The surface to be covered is a helical face, flanked by a strand and by loops rich in proline and glycine. It belongs to a Mycobacteroides salmoniphilum protein of the polyketide cyclase/dehydrase and lipid transport family.

Here is the target: MAEIVWHFEHPRMAVWEATLNADRWPLRTDGFSPVEGAIFTSGPFPALGGEYLGRLDCNVSTLRPHELCVFDVSVPRHTGSPSQWEIHTEWSDHAGGTQAITKIRGARPDSDSDRLLMDMLGSVIRWMYGHIDEDLGEPTAAPSNKR

And here is the starting minibinder, 78 residues long: SRDEKIRNIIAGLELFLNIIQNSKVLKEQPESVKEAIELNDFVYNRFKDFVFSSPDKEYGKKFESLYQEAKSFLLEQQ

Folding the sequences together gives this model.
Amino acid sequence: MAEIVWHFEHPRMAVWEATLNADRWPLRTDGFSPVEGAIFTSGPFPALGGEYLGRLDCNVSTLRPHELCVFDVSVPRHTGSPSQWEIHTEWSDHAGGTQAITKIRGARPDSDSDRLLMDMLGSVIRWMYGHIDEDLGEPTAAPSNKR
Amino acid sequence: SRDEKIRNIIAGLELFLNIIQNSKVLKEQPESVKEAIELNDFVYNRFKDFVFSSPDKEYGKKFESLYQEAKSFLLEQQ
């Protein structure tokens, strides 16, 4: 399992809406909408070698606006059945901003290919969060009511 | 912190370079090479101003080096 924690200096609703906008995602994505049961694909995910085809076949298994999004991710292999993964993201209020916590599950403990996939998915998620953080920009200064 | 965010972006690019350099089948998958080039370019173009804004110039040097090495390698696979 991998865990990604990112702190945004923006309200939870704004962070959640920006995160669930596939136009901001580093991987090419087709068919995403922020609706429970939505089916989408991402990729091809580069450089996975001989085991994985690189496509991610995803569905939105759980969605609670501004709080939770869970993707079930099926990763096709050249041989055998697809590998099954989960990407679980929670958003919560934190110190006047938002904390996002993403957990990636599905890696077989003795698989080098699965560890590489998990680590690279984690990096893609960090790139996505960095992109969103820059797009949202500087936090709004508190208005001066008596200044 | 801003430094932690920069280090995470760079670490991702370091991992990316390692994965593509050790893939034996990448040149047999031209769509994967194309998507890798696009992903490398996305990361560089999106984050170069952010990374280079750091007063620690080693971040910019490492980021640039990783990008250029990955780009050169991927172009050789085409």

The binder's first two helices meet around the target's Trp127, while the loop between them reaches the target loop around Ala47. The structures we will discuss, like every shift in binding, come from computation and not from experiment. Each variant is built on, and compared with, the best design so far, and its mutations carry forward only where I say so.

## Positions 13 and 16

We check leucine 13 to phenylalanine with phenylalanine 16 to tyrosine in silico, and it looks like a downgrade. Both first-helix positions still touch the target's Trp127, and position 16 keeps target Met120. Elsewhere, a salt bridge to target Arg28 disappears. The added bulk may shift the binder, but we cannot separate the mutations.

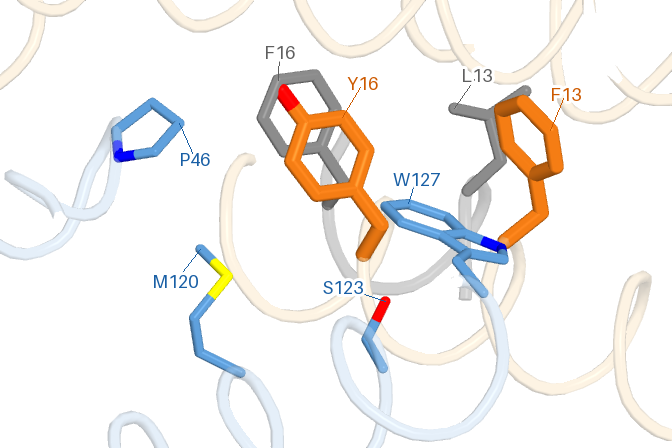
Leucine 13 to phenylalanine and phenylalanine 16 to tyrosine, old side chains gray and new orange, with target Met120 and Trp127 in blue. Throughout, dashed lines are the polar contacts of just the one model drawn; the text follows the consensus of the predictions, so the two can differ.

## Position 23

In the serine 23 to aspartate variant, predicted recognition of the target is far better. This loop serine only grazes target Gly49, whereas aspartate hydrogen-bonds to the backbone of target Ala47 and rests against Leu48. A carboxylate suits exposed backbone amides, so it probably fastens the loops together. We keep Asp23.

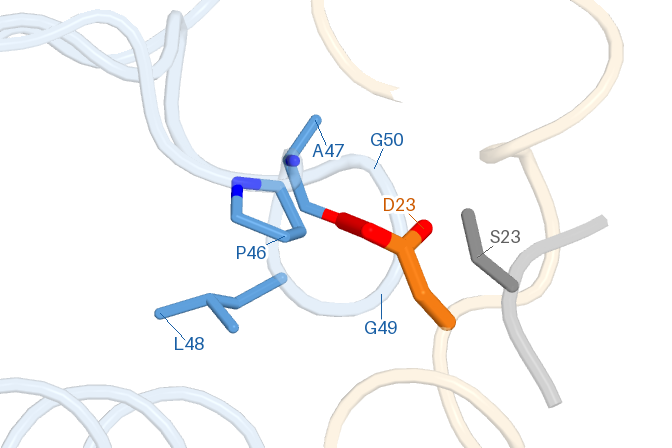
Serine 23 to aspartate, beside target Ala47, Leu48 and Gly49.

## Position 46

Now arginine 46 to lysine: predicted binding goes down. Lysine preserves this second-helix position's salt bridge to target Asp135, but loses the hydrogen bonds to target His131. Charge alone apparently cannot replace arginine's branched array of donors.

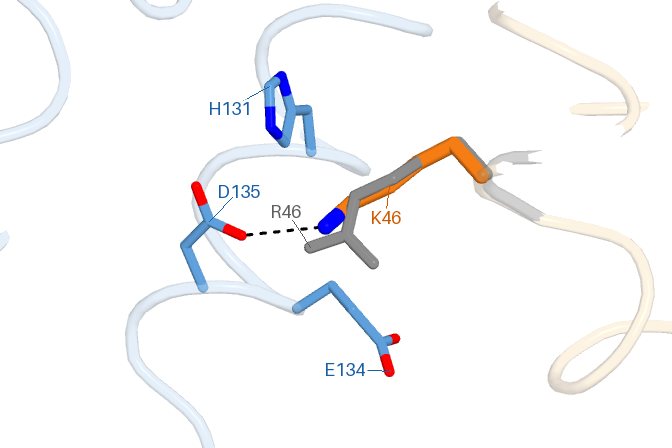
Arginine 46 to lysine, with target His131, Glu134 and Asp135.

## Positions 5 and 16

Computed affinity after lysine 5 to arginine and phenylalanine 16 to leucine stands far below that of the best design so far. Arginine keeps the salt bridge to target Asp133 but drops the hydrogen bond to target His7's backbone. The smaller leucine no longer reaches target Met120. Either first-helix loss could matter.

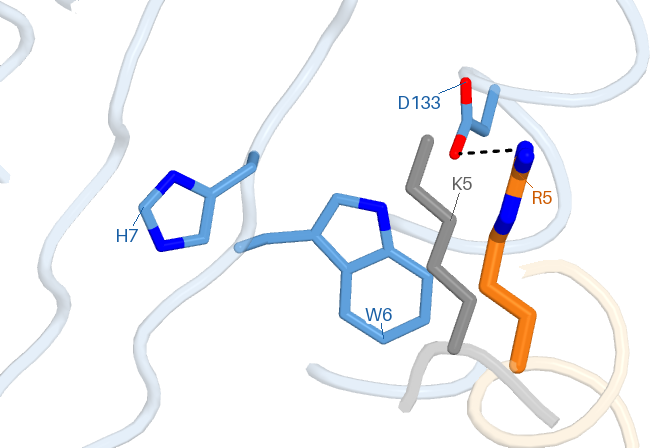
Lysine 5 to arginine, near target Trp6, His7 and Asp133.

## Positions 47 and 50

Modelled together, phenylalanine 47 to threonine and phenylalanine 50 to arginine look like a large downgrade. The binder's Phe47 covers target Trp127, Gly130 and His131, which threonine scarcely reaches. Arginine swaps packing on target Glu134 for salt bridges to it and Asp133, which seemingly cannot repay the lost aromatic surface.

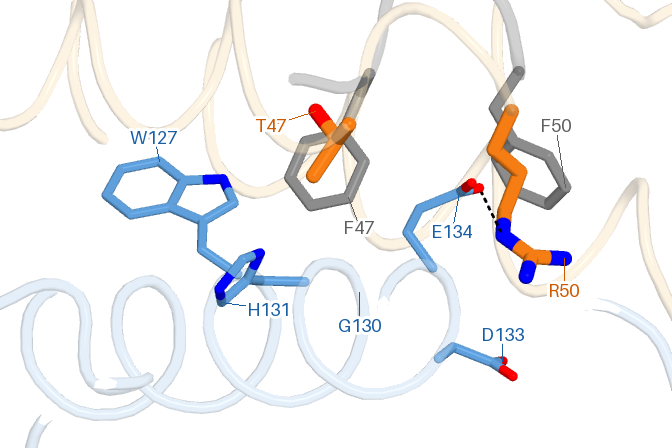
Phenylalanine 47 to threonine and phenylalanine 50 to arginine, with target Trp127, His131, Asp133 and Glu134.

## Position 12

With glycine 12 to tyrosine, predicted recognition is far poorer. The binder's Gly12, in the first helix, sits close enough for a backbone hydrogen bond to target Ser123. The variant cannot be placed reliably on the target, plausibly because a ring has no room there.

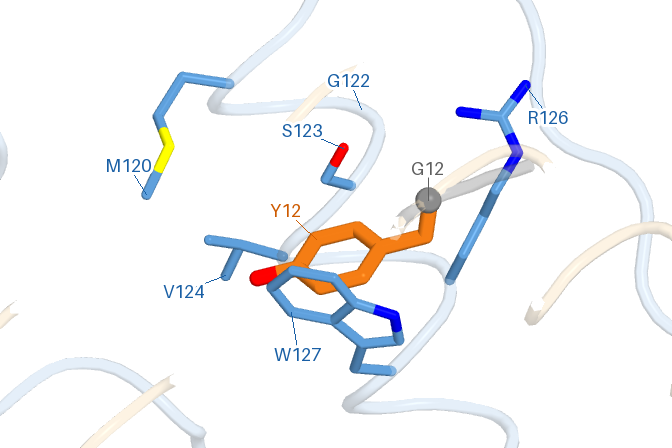
Glycine 12 to tyrosine, laid onto the earlier design's pose beside target Ser123, Arg126 and Trp127.

## Positions 9 and 35

Take isoleucine 9 to leucine with glutamate 35 to histidine: modelled binding falls. Position 9, in the first helix, shifts its packing from target Trp6 to Trp127. In the second helix, histidine trades the salt bridge with target Arg28 for a hydrogen bond to target Pro44's backbone. Either could be responsible.

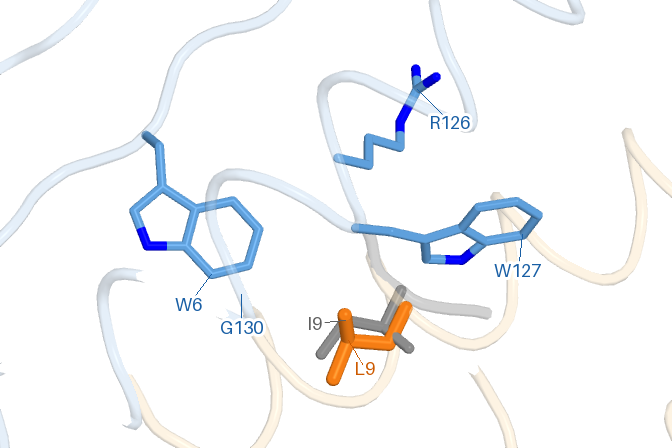
Isoleucine 9 to leucine, with target Trp6 and Trp127.

## Positions 5 and 35

Expected affinity after lysine 5 to serine and glutamate 35 to leucine is about level with the best design so far. Both positions lose their salt bridges, though serine hydrogen-bonds to target Asp133 and leucine lies against target Pro44 and Pro46. The binder's Ser1 and Glu4 take over bonding to target His7's backbone, which may compensate.

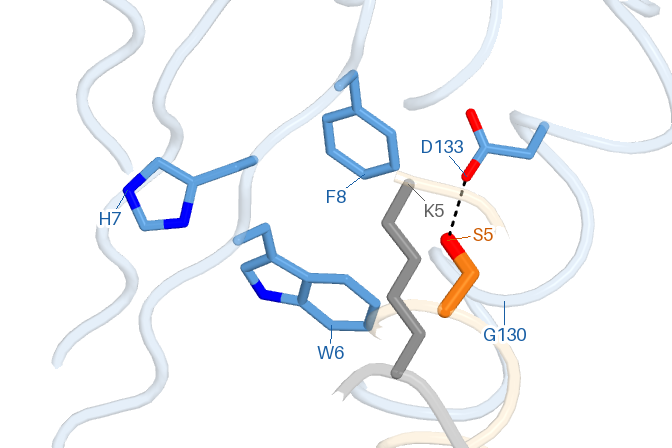
Lysine 5 to serine, near target Trp6, His7 and Asp133.

## Position 64

Checked computationally, glutamate 64 to leucine looks like a step down. Neither side chain at this third-helix position makes lasting contact with the target, so the interface offers no explanation.

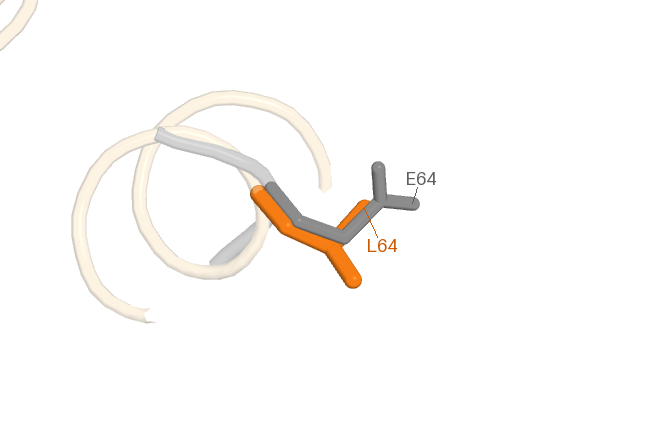
Glutamate 64 to leucine, with no target residue near enough to draw.

## Back to position 12

The glycine 12 to asparagine variant is predicted to recognize the target far less well. Asparagine hydrogen-bonds to target Ser123 and presses against Arg126 and Trp127, but the binder's Asn8 and Ile9 lose their hydrogen bonds to those last two residues. As with tyrosine, a side chain here probably obstructs the helix's close approach.

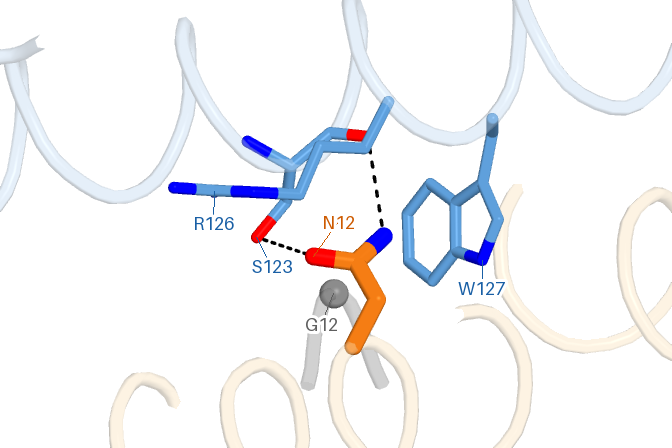
Glycine 12 to asparagine, with target Ser123, Arg126 and Trp127.

## Position 5

Next, lysine 5 to histidine: computed binding drops sharply. Lysine spans the target's Trp6, His7 and Asp133, while histidine settles against target Trp127, Gly130 and His131. Shorter and mostly uncharged, it seems unable to link the target's strand and helix.

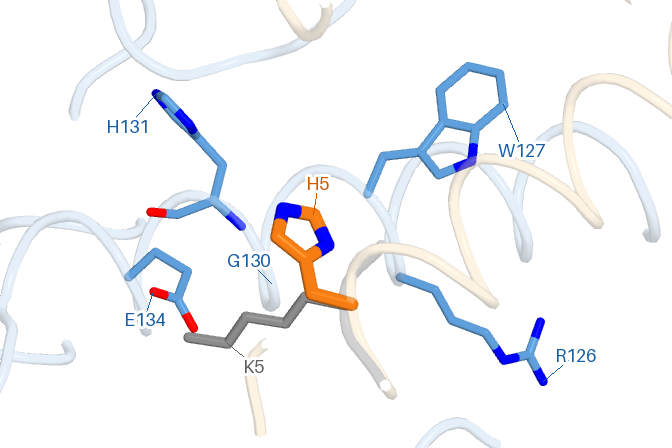
Lysine 5 to histidine, the old binder laid onto the new pose, near target Trp127, Gly130 and His131.

## Positions 15 and 59

Predicted affinity after leucine 15 to aspartate and tyrosine 59 to leucine stands above that of the best design so far. Position 15, in the first helix, still touches target Asp119, now bringing like charges together, which is normally unfavorable. Position 59, in the third helix, has no persistent target contact either way. The contacts don't explain this gain, and both mutations carry forward.

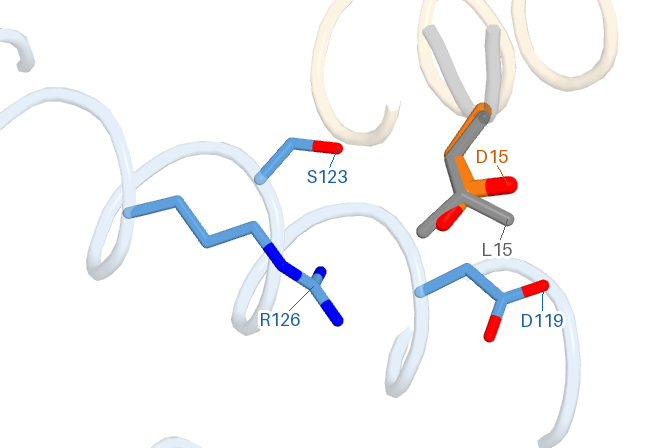
Leucine 15 to aspartate, beside target Asp119, Ser123 and Arg126.

## Positions 12 and 46

In silico, glycine 12 to arginine with arginine 46 to asparagine looks like a severe downgrade. No dependable bound arrangement emerges. Crowding at target Ser123 and a lost hold on target His131 and Asp135 would both fit earlier variants.

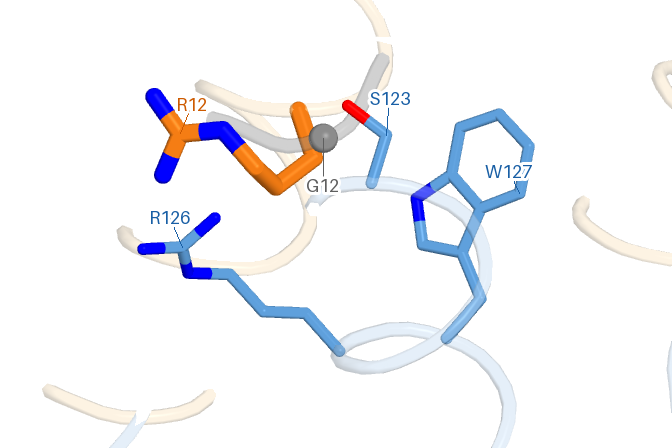
Glycine 12 to arginine, with target Ser123, Arg126 and Trp127.

## Position 9

In the isoleucine 9 to methionine variant, modelled recognition is much poorer. Like leucine, methionine keeps the backbone hydrogen bond to target Trp127 and leans on that residue, leaving target Trp6. Isoleucine's compact shape, branched near the backbone, may be what fits.

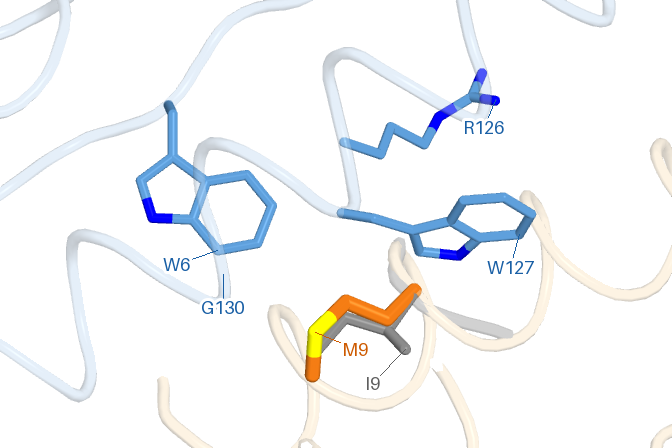
Isoleucine 9 to methionine, with target Trp6 and Trp127.

## Position 29

Consider glutamine 29 to phenylalanine: predicted binding stays about where it is. This loop glutamine only brushes target Ala47 and His78. The ring does settle against His78, but that contact is perhaps too peripheral to matter.

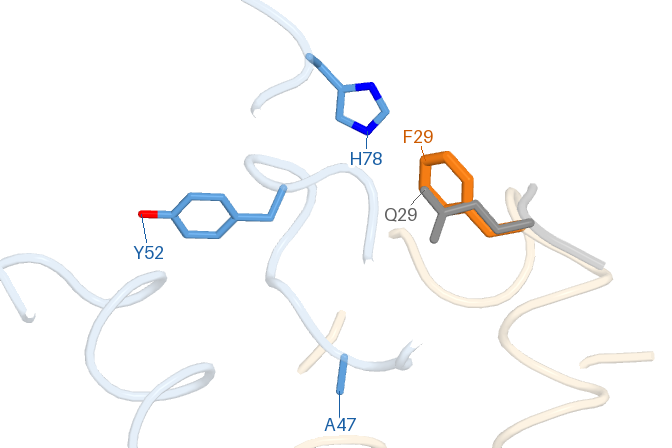
Glutamine 29 to phenylalanine, near target Ala47, Tyr52 and His78.

## Back to position 5

Modelled affinity after lysine 5 to alanine lies far below that of the best design so far. Alanine touches target Asp133 but cannot form the salt bridge, and it loses target Trp6 and His7. Unlike in the serine variant, no neighbor picks up His7, which may explain the difference.

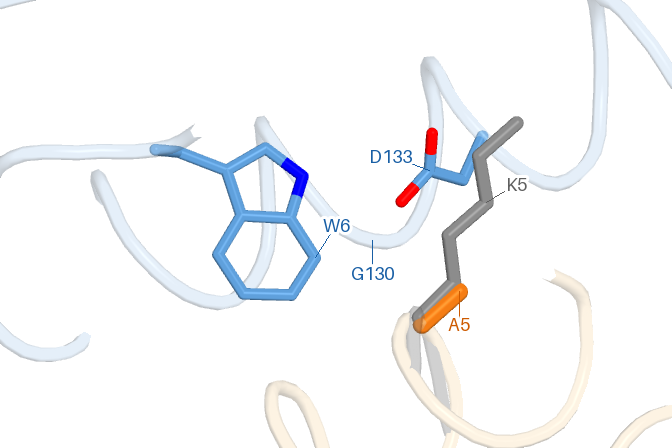
Lysine 5 to alanine, the old binder laid onto the new pose, near target Trp6 and Asp133.

## Positions 8 and 42

We model asparagine 8 to glutamine with phenylalanine 42 to tryptophan, and it looks like an upgrade. In the first helix, the longer glutamine moves its hydrogen bond from target Arg126 to target Val5's backbone. In the second, the broader tryptophan keeps target Pro26 and His131 and adds Arg147. Extra reach at either position could help, and we keep both.

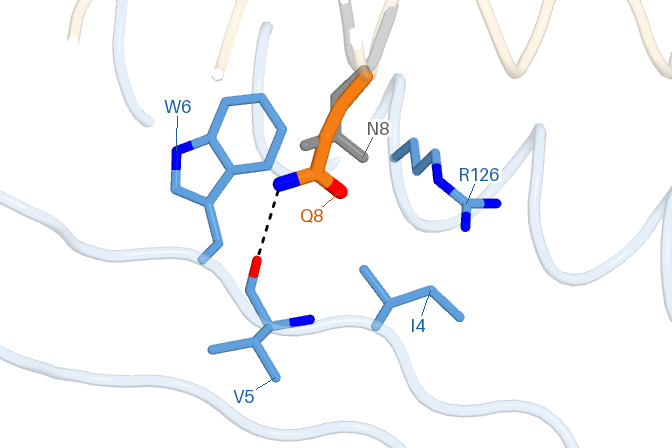
Asparagine 8 to glutamine, with target Val5, Trp6 and Arg126.

## Back to positions 9 and 35

With isoleucine 9 to tryptophan and glutamate 35 to tyrosine, computed recognition is far poorer. Tryptophan retains target Trp6 and adds packing on Trp127 and Gly130. Tyrosine hydrogen-bonds to the target's backbone but forfeits salt bridges to its Arg28 and Arg147. Crowding, lost charge pairing or both could be the cause.

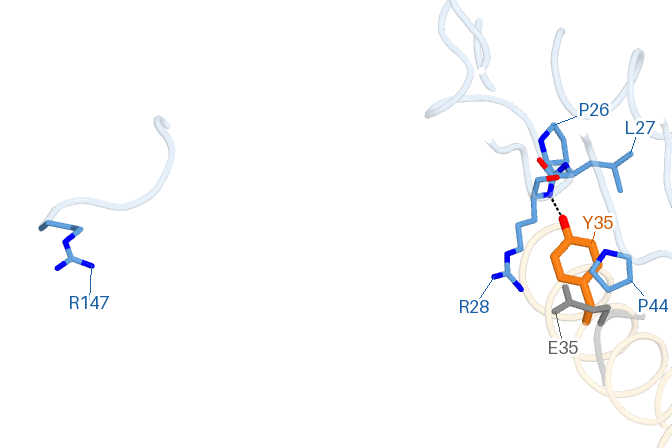
Glutamate 35 to tyrosine, near target Pro26, Arg28, Pro44 and Arg147.

## Positions 32 and 35

For serine 32 to threonine with glutamate 35 to valine, expected binding holds roughly steady. In the second helix, threonine's extra methyl turns a glancing touch into packing against target Pro46 and Ala47. Valine keeps target Pro44 but loses glutamate's salt bridges. The effects may cancel, or both may be small.

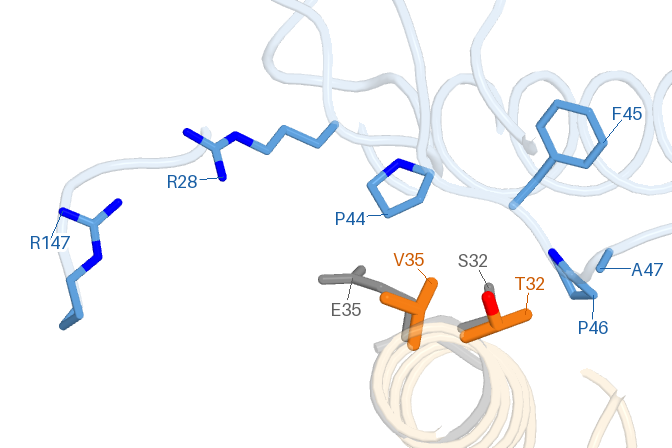
Serine 32 to threonine and glutamate 35 to valine, with target Arg28, Pro44, Pro46 and Ala47.

## What this target wants

The best design overall carries Gln8, Asp15, Asp23, Trp42 and Leu59, and is predicted to bind far better than the start.

Its sequence is: SRDEKIRQIIAGLEDFLNIIQNDKVLKEQPESVKEAIELNDWVYNRFKDFVFSSPDKELGKKFESLYQEAKSFLLEQQ

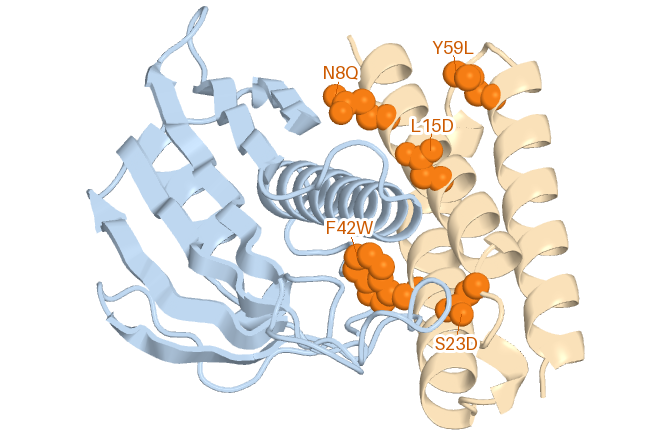
The whole final complex, target pale blue and binder pale orange, with side chains that differ from the start as orange spheres.

The predictions favor a hydrophobic cradle around target Trp127, built from the binder's Leu13, Phe16, Leu39, Val43 and Phe47, with isoleucine at position 9 and glycine at 12. Around it they favor polar anchors: binder Lys5 to target His7 and Asp133, binder Arg46 to target His131 and Asp135, and binder Asp23 to the target's loop backbone. The binder's Gln8 with Trp42, and Asp15 with Leu59, are supported only as pairs, while Glu35 appears replaceable in some combinations.

What the predictions discourage in the binder is a side chain at position 12, a reshaped one at 9, lysine at 46, stripping the aromatic pair at 47 and 50, or giving up Lys5 with nothing else to hold the backbone of target His7.